Q: The target is a probable disulfide isomerase from Alphaproteobacteria: MTILSRRLLLVAAAGASLVLAGCGKGAGPTASAEDMTLGDANAPVKVVEYASVTCSHCAAFNETTFPQFKAKYIDTGKVHYTFKEFLTPPEQVAAAGFLVARCAGKDKYFTVIDALFRSQQEMFQSGDMRGGLLRVAQSAGMTEAQFNACIQDEAALKALNDRVEKAIRQDGISATPTFVVNGKKVKEGDITLAELDAAIAEASK

The starting nanobody, numbered sequentially along its chain, is: QLQLVESGGGLVQAGGSMRLSCAASRNIGIVYMGWHRQAPGKQRELVAKIVFSTPYYADSVKGRFTISRDNTKNTVYLQMNSLKVEDTAVYYCAAGVIEDLKLYWGQGTQVTVSS

Predicted complex (target, then binder):
């Protein structure tokens, strides 16, 4: 029922309040108003990462490579980076994590994503997914009541569903992490800084 | 607490068809519903799942099995066609719930495919 899902998400309009582009009524292929990004929108190279907060390889990239990539390319205005949400098992945990990141606000989204990745191993080892997510939400300034309301927000959940379905059906994503540079898929799986260097250099020609 | 009730299992001849149903006792933010199976002496394996509205299938069942979900009834179905003896297993329904972040399991239903 793709049409019904799209209809519901369109009625929910503009996605999270983090994305204030109320004028984001369909331009396409759009930088969707719902997308969470870093760096200069006018940067010459566009890098998209499809990732899940429950994916161990995504967490490894976040811890080992992303800080250097950000410092070298995003913070210097060379890359516009887009994070596109994807779900991996346990999918309900991934979905809740993304809802928390969006509820925390646009200015805290990537801070929360980083905290979720860094908490991932502890949550999996302890089995306390709810406690782990709640602690991350509280560190971002949410009360437990706000956390509960956040993860039960049906409109936000449907918007997340629509974004994940677009990644699968329109962008052909089947694994995380997946890296796309100027529209070309350059890696499925862990990517090294050297591989990112090469892909960005190629895209800059 | 979420309860999952499977139905539709039993004995079928190879080449035959069978439909499994799994009803959830409540409608509470179910992100994931799926079917897993466990043959004697083997680990439980994913057969098919729906994440939101998108189905996924194990390679061993692609083209033969179809998963579908009726959100108004909180029910997931597994249509199994062209059954093989290798499909013999206990089939378990699973559901992932966002409210408490738990994965729930049914008690399982036996599917036996005879040659």
């Amino acid at each position: 029922m793709t049409i019904l899902s799209r209809r519901l998400l369109l009625v929910a309009a503009a996605g999270a309040s983090l994305v204030l582009a109320g004028c984001g009524k369909g331009a396409g292929p759009t930088a969707s108003a719902e997308d969470m990004t870093l760096g200069d929108a006018n940067a010459p190279v566009k890098v998209v990462e499809y990732a899940s907060v429950t994916c161990s390889h995504c967490a490894a990239f976040n811890e080992t490579t992303f800080p250097q990539f950000k410092a070298k390319y995003i913070d210097t205005g060379k890359v516009h980076y887009t994070f596109k949400e994807f779900l991996t098992p346990p999918e309900q945990v991934a979905a809740a994590g993304f809802l928390v990141a969006r509820c925390a606000g646009k200015d805290k989204y990537f801070t929360v994503i980083d905290a979720l990745f860094r908490s991932q191993q502890e949550m999996f080892q302890s089995g306390d997914m709810r406690g782990g997510l709640l602690r991350v939400a509280q560190s971002a300034g949410m009360t437990e009541a706000q956390f509960n309301a956040c993860i039960q927000d049906e409109a936000a959940l449907k918007a997340l569903n629509d974004r994940v379905e677009k990644a699968i059906r329109q962008d052909g994503i089947s694994a995380t992490p997946t890296f796309v540079v100027n529209g070309k898929k350059v890696k499925e799986g862990d990517i090294t800084l050297a591989e990112l260097d090469a892909a960005i250099a190629e895209a800059s020609k | 607490q979420l309860q999952l009730v499977e139905s539709g299992g039993g004995l079928v001849q190879a080449g035959g068809s069978m439909r499994l149903s799994c009803a959830a006792s409540r409608n509470i933010g179910i992100v994931y519903m799926g079917w897993h199976r466990q043959a004697p002496g083997k680990q439980r394996e994913l057969v098919a799942k729906i994440v939101f509205s998108t189905p996924y299938y194990a390679d061993s069942v692609k083209g033969r099995f179809t998963i579908s979900r009726d959100n108004t009834k909180n029910t997931v179905y597994l249509q199994m066609n062209s059954l093989k003896v290798e499909d013999t297993a206990v089939y378990y329904c699973a559901a992932g719930v966002i409210e408490d972040l738990k994965l729930y399991w049914g008690q399982g239903t036996q599917v036996t495919v005879s040659s």

A: Every structure and binding outcome here comes from computation, and none is measured.

Q: The first candidate is K49N/S53V, in the binder's CDR2. K49 forms a salt bridge with target E91, and S53 hydrogen-bonds to target E165. What happens?

A: It underperforms in silico, so the starting design remains the template, the best so far on which each candidate is built. N49 has no lasting contact, and V53 only grazes target N161 and E165. Losing polar partners for the glutamates probably hurts, though the mutations' effects cannot be separated.

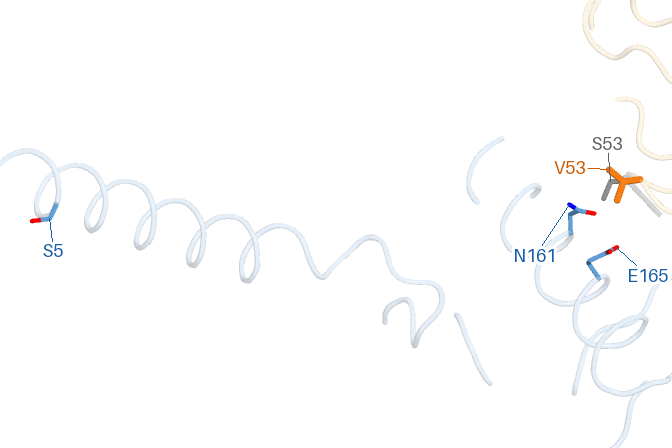
S53V is shown with the old side chain in gray, the new one in orange, and target S5, N161 and E165 in blue. Throughout, dashed lines are the polar contacts of just the one model drawn; the discussion ignores those that don't recur across predictions.

Q: Binder F52, also in CDR2, rests against target L87, L157, L160 and N161. How does F52L fare?

A: It brings a predicted gain and becomes the template. L52 keeps target L157 and N161, while binder S53 switches its hydrogen bond from target E165 to N161. Binder Y56 and I98 reach target I168 and I151, respectively. The smaller hydrophobic side chain may let the loop settle better against the helix.

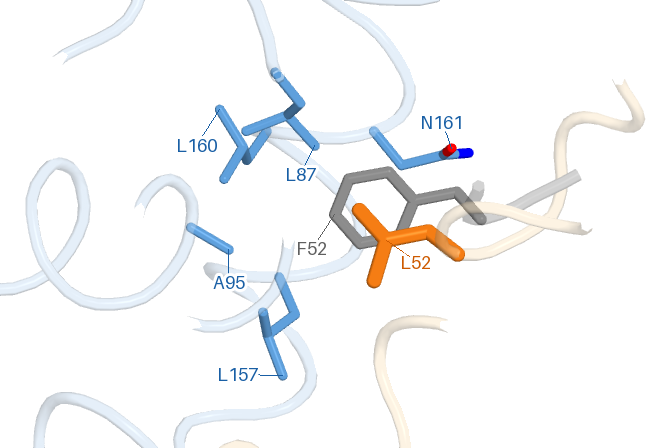
F52L is shown near target L87, L157, L160 and N161.

Q: In CDR3, binder I98 contacts target A96, I151 and L157. What about I98L?

A: The prediction is essentially unchanged, and the template keeps isoleucine. L98 touches target A95, A96 and L157, suggesting that this hydrophobic patch accepts either branching pattern.

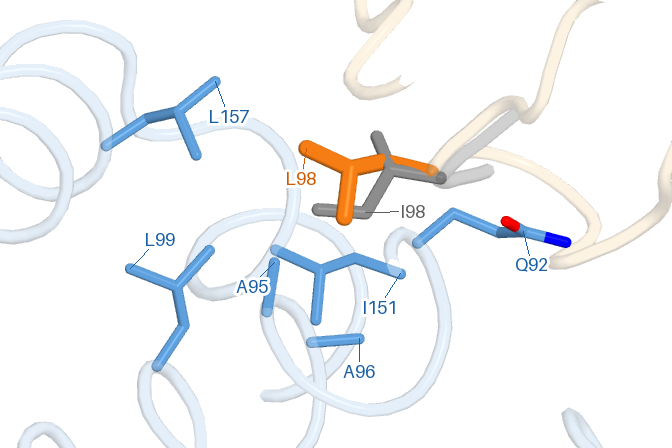
I98L appears among target A95, A96, I151 and L157.

Q: And L52F/I98L, which pairs that mutation with replacing the leucine beside target L157 and N161?

A: The pair gives a predicted loss. F52 adds target L87, and L98 meets target Q92, A95, A96 and L157. Binder S53 moves its hydrogen bond from target N161 back to E165. Since I98L alone is neutral, phenylalanine is the likely cause.

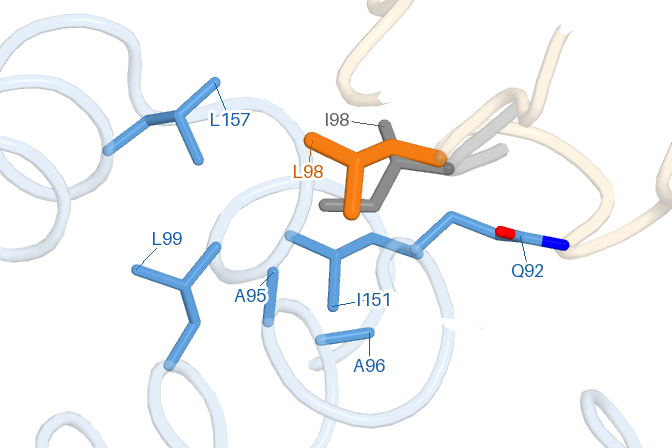
The I98L part of L52F/I98L is shown with target Q92, A95, A96 and L157.

Q: What if I98H puts histidine where isoleucine meets target A96, I151 and L157?

A: That candidate underperforms in silico. H98 leaves those residues for target Q152, and binder L101 loses target V93. A polar ring seems a poorer match for this nonpolar patch than isoleucine or leucine.

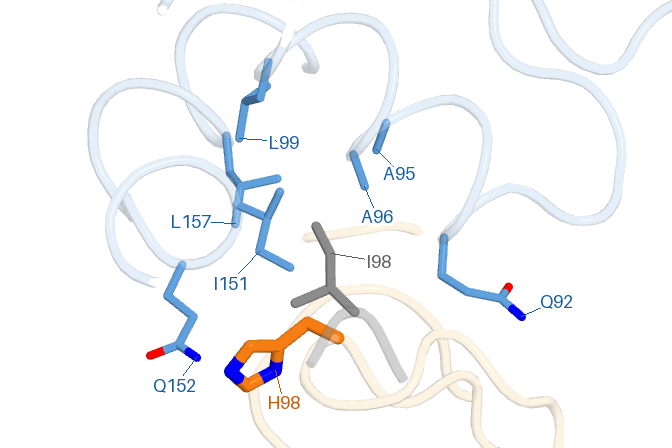
I98H is drawn with target A96, I151, Q152 and L157.

Q: Binder V51 in CDR2 lies against target L87 and E91, while G96 in CDR3 just brushes target Q92. What does V51F/G96M do?

A: It produces a large predicted loss. F51 contacts target N161 instead, M96 leans on target Q92, and binder Y32 loses target E91. The added bulk plausibly disturbs the fit around E91 and Q92, but neither mutation can be blamed individually.

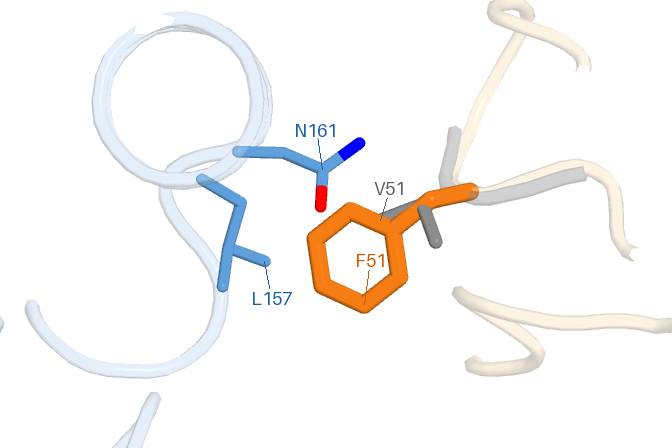
V51F is shown near target L157 and N161, with the old binder laid onto the new pose.

Q: K49R changes the binder lysine that pairs with target E91. How does arginine compare?

A: It underperforms in silico, so lysine stays. R49 still forms the salt bridge, but binder I98 loses target L157, and binder E99 loses a backbone hydrogen bond to target R130. Other contacts appear, including binder L52 with target L87, so the contacts give no clear explanation. Preserving the charge is apparently not enough.

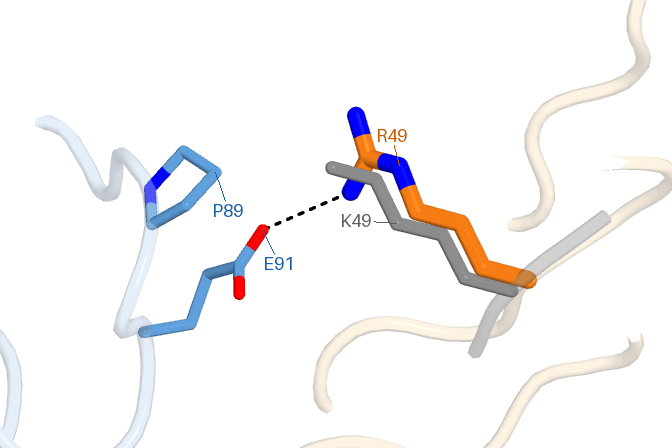
K49R appears beside target P89 and E91.

Q: In CDR1, binder Y32 also sits against target E91. What comes of Y32M?

A: This candidate outperforms the template in silico and replaces it, carrying F52L along. M32 still touches target E91, and binder V31 and I98 both regain target A95. A flexible side chain may fit beside the glutamate more easily than a rigid ring, letting its neighbors close in.

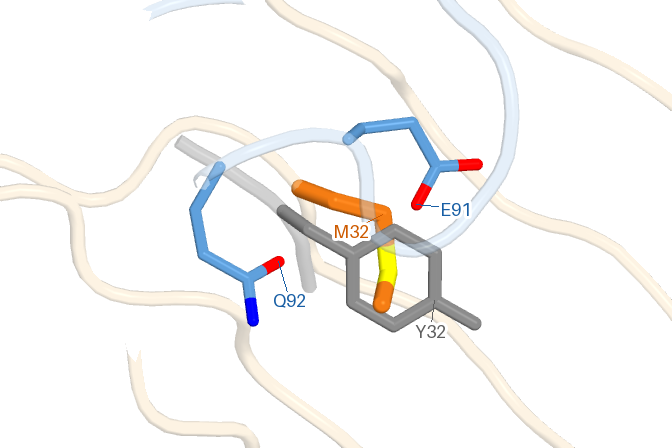
Y32M is shown next to target E91 and Q92.

Q: Binder L101, in CDR3, nestles among target V93, M129, R130 and L133. What is the result of L101W?

A: The predicted loss is large. W101 touches target G127 and M129 and makes a backbone hydrogen bond to Q92, but gives up V93, R130 and L133. Binder M32 loses target E91, and binder K102 loses its backbone hydrogen bond to target Q92. Tryptophan is probably too big for the space leucine fills.

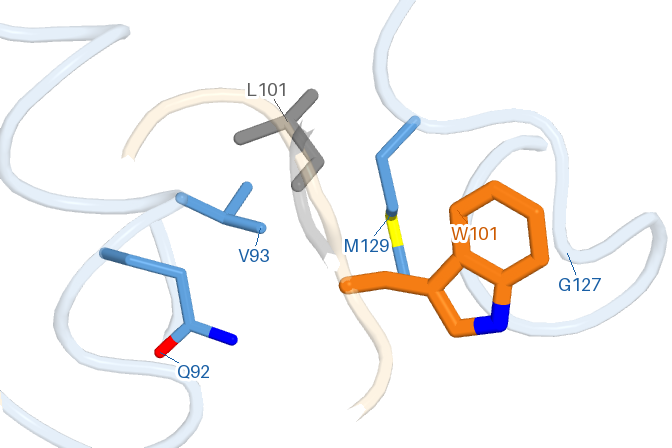
L101W is shown with target Q92, V93, G127 and M129, with the old binder overlaid on the new pose.

Q: How about M32F, replacing the methionine that now rests on target E91?

A: Phenylalanine underperforms in silico. F32 touches the same glutamate and no other contact changes, so the contacts alone do not explain it. With tyrosine also behind methionine, an aromatic ring seems less suited to this spot.

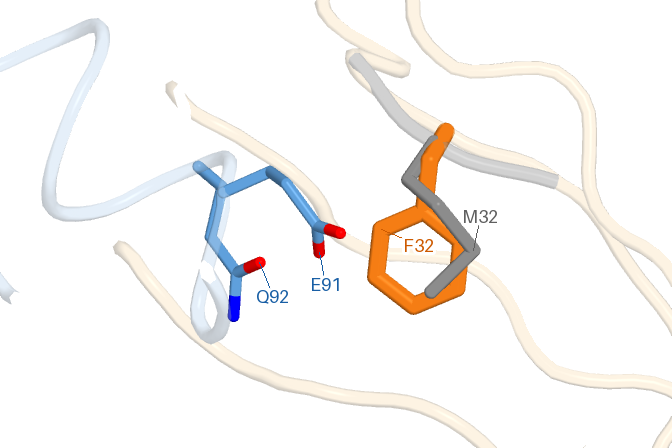
M32F is drawn beside target E91 and Q92.

Q: M32R/I98L changes that same methionine, along with the isoleucine now touching target A95, A96 and I151. Where does it land?

A: It comes out about level in silico, and the template stays. R32 lies against target E91 and forms a salt bridge with it, while L98 contacts target A96, L99 and L157. Arginine may substitute for methionine because both are long and flexible, but the added charge pairing brings no evident benefit in this combination.

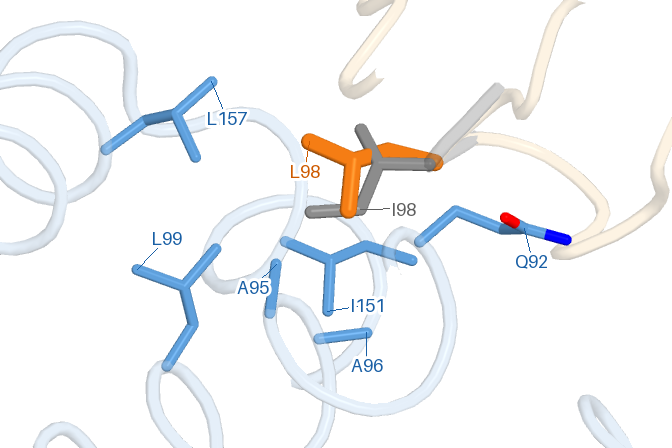
The I98L part of M32R/I98L appears with target A96, L99, I151 and L157.

Q: Binder V31 in CDR1 contacts target E91, Q92 and A95. What follows from V31G?

A: A large predicted loss follows. G31 has no stable contact, and the binder shifts on the target. Binder I30 picks up target Q152 and E154, but binder V51 loses target L87 and E91, and binder L52 loses target N161. The valine likely helps seat the whole interface, and glycine may also loosen the loop.

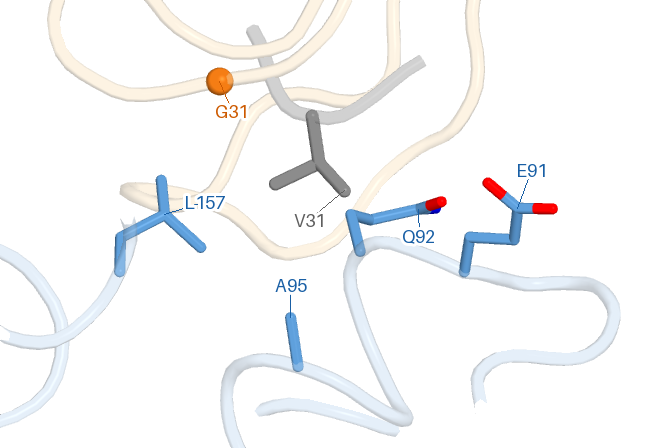
V31G is shown with target E91, Q92, A95 and L157.

Q: G96N places a polar side chain where the binder's glycine only skims target Q92. How does it do?

A: It underperforms in silico. N96 presses against target Q92 and hydrogen-bonds to both E91 and Q92, while the backbone hydrogen bond to Q92 passes from binder K102 to L101. The new bonds may not repay the cost of crowding the loop or shedding water. Crowding would also fit the candidate containing G96M.

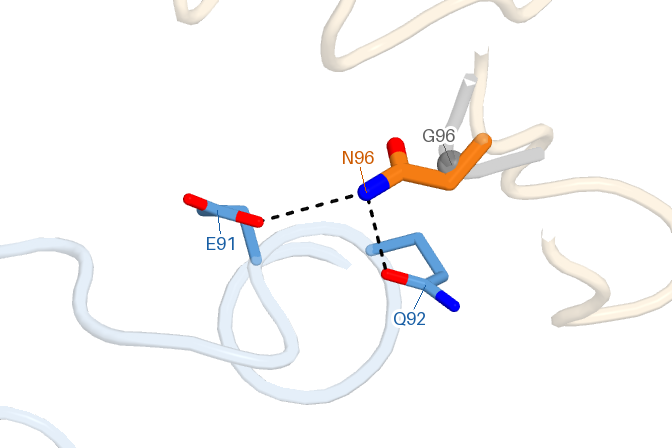
G96N appears next to target E91 and Q92.

Q: What does L52F/I98L do now that the template carries M32? Here L52 touches target L87, L157 and N161, and I98 touches target A95, A96 and I151.

A: Again there is a predicted loss. F52 adds target L160, and L98 contacts target A95, A96, L99 and L157. Binder S53 gives up its hydrogen bonding to target N161 for a backbone bond to E165. Each comparison at position 52 links phenylalanine with S53 lacking its bond to N161, which may outweigh the ring's broader contact.

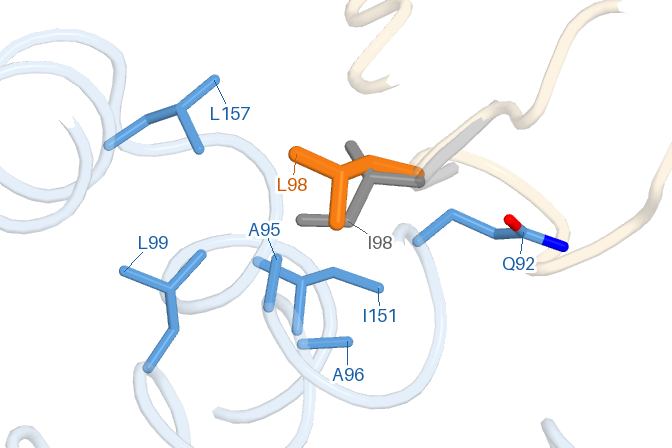
I98L, within L52F/I98L, is drawn among target A95, A96, L99, I151 and L157.

Q: And V51N, at the binder valine lying against target L87 and E91?

A: The candidate underperforms in silico. N51 holds no persistent contact, and the rest of the interface is unchanged. Asparagine is close to valine in size, so its polarity is the likely problem beside the target's leucine.

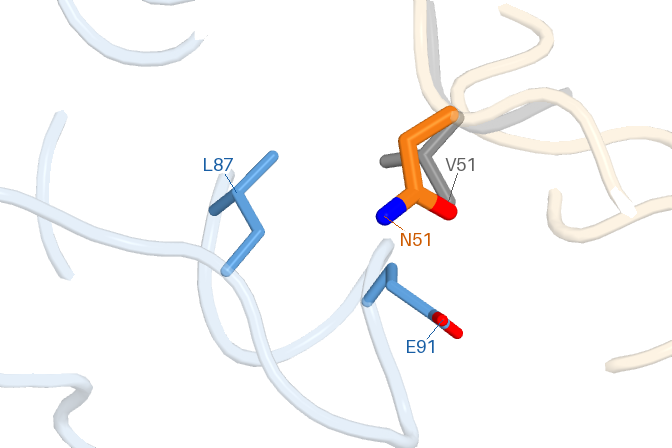
V51N is shown near target L87 and E91.

Q: Binder P55 in CDR2 makes only glancing contact with target R169. What does P55A change?

A: The predicted result is a tie, and proline stays. A55 has no consistent contact, which suggests that this position contributes little to the interface.

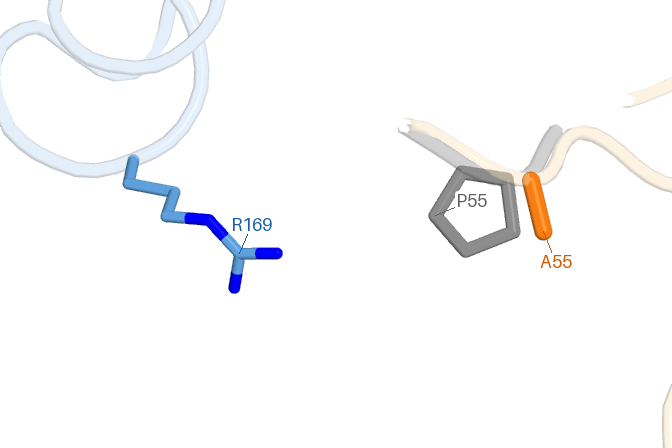
P55A is drawn with target R169.

Q: In CDR1, neither binder I28 nor G29 keeps a regular contact with the target. How does I28V/G29I fare?

A: It yields a predicted gain and becomes the template. I29 reaches target Q152 and E154, while V28 remains out of contact. Binder L101 gains target A96, and binder I98 loses target A95. The extra surface covered by I29 is a plausible reason, though neither mutation appears alone, so the credit belongs to the pair.

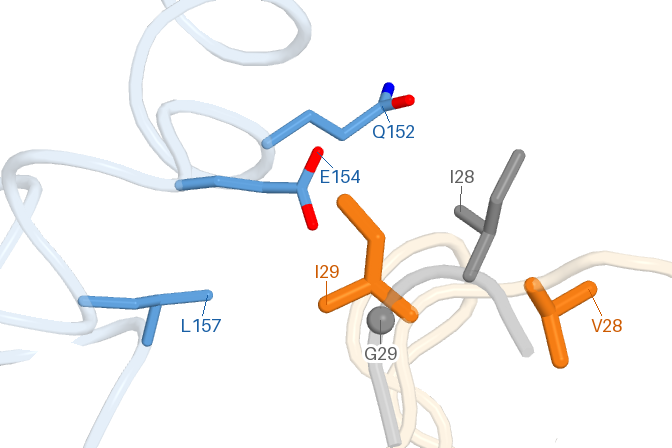
I28V/G29I is shown with target Q152, E154 and L157.

Q: Which design ranks highest overall?

A: The one carrying I28V/G29I/Y32M/F52L, which outperforms the starting design in silico by a wide margin and has a confidently predicted interface. Its sequence is: QLQLVESGGGLVQAGGSMRLSCAASRNVIIVMMGWHRQAPGKQRELVAKIVLSTPYYADSVKGRFTISRDNTKNTVYLQMNSLKVEDTAVYYCAAGVIEDLKLYWGQGTQVTVSS

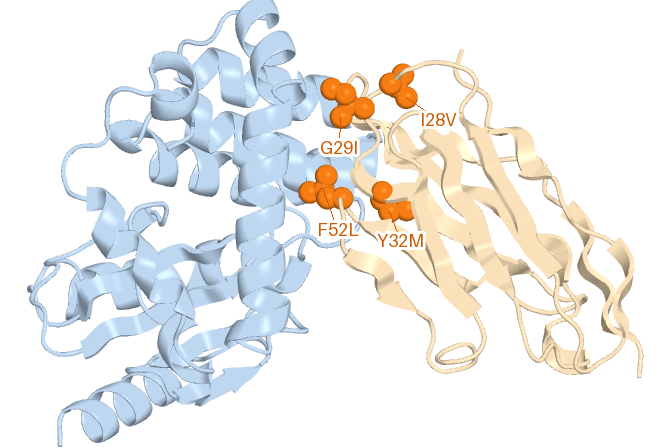
The whole complex is shown with the target in pale blue, the binder in pale orange, and the side chains of I28V/G29I/Y32M/F52L as orange spheres.

Q: What does this target want from a binder?

A: The predictions favor a close fit around target E91 and Q92. On the binder, that means compact hydrophobic valines at 31 and 51, lysine at 49 for the salt bridge, a flexible side chain such as methionine at 32, and glycine at 96. Binder K102 adds a backbone hydrogen bond to target Q92.

Around that center, they favor medium-sized aliphatic side chains. Binder L101 fits among target V93, M129, R130 and L133, and isoleucine or leucine at 98 covers the patch around target A96 and L157. Leucine at 52 goes with hydrogen bonding from binder S53 to target N161. Isoleucine at 29, together with valine at 28, extends the interface to target Q152 and E154.

The predictions disfavor aromatic rings at binder positions 32, 52 and 101, polar replacements at 51 and 98, arginine at 49, removing the side chain at 31, and enlarging 51 and 96 together. Extra hydrogen bonds or salt bridges do not by themselves improve predicted binding, which seems to depend more on each side chain fitting without displacing its neighbors.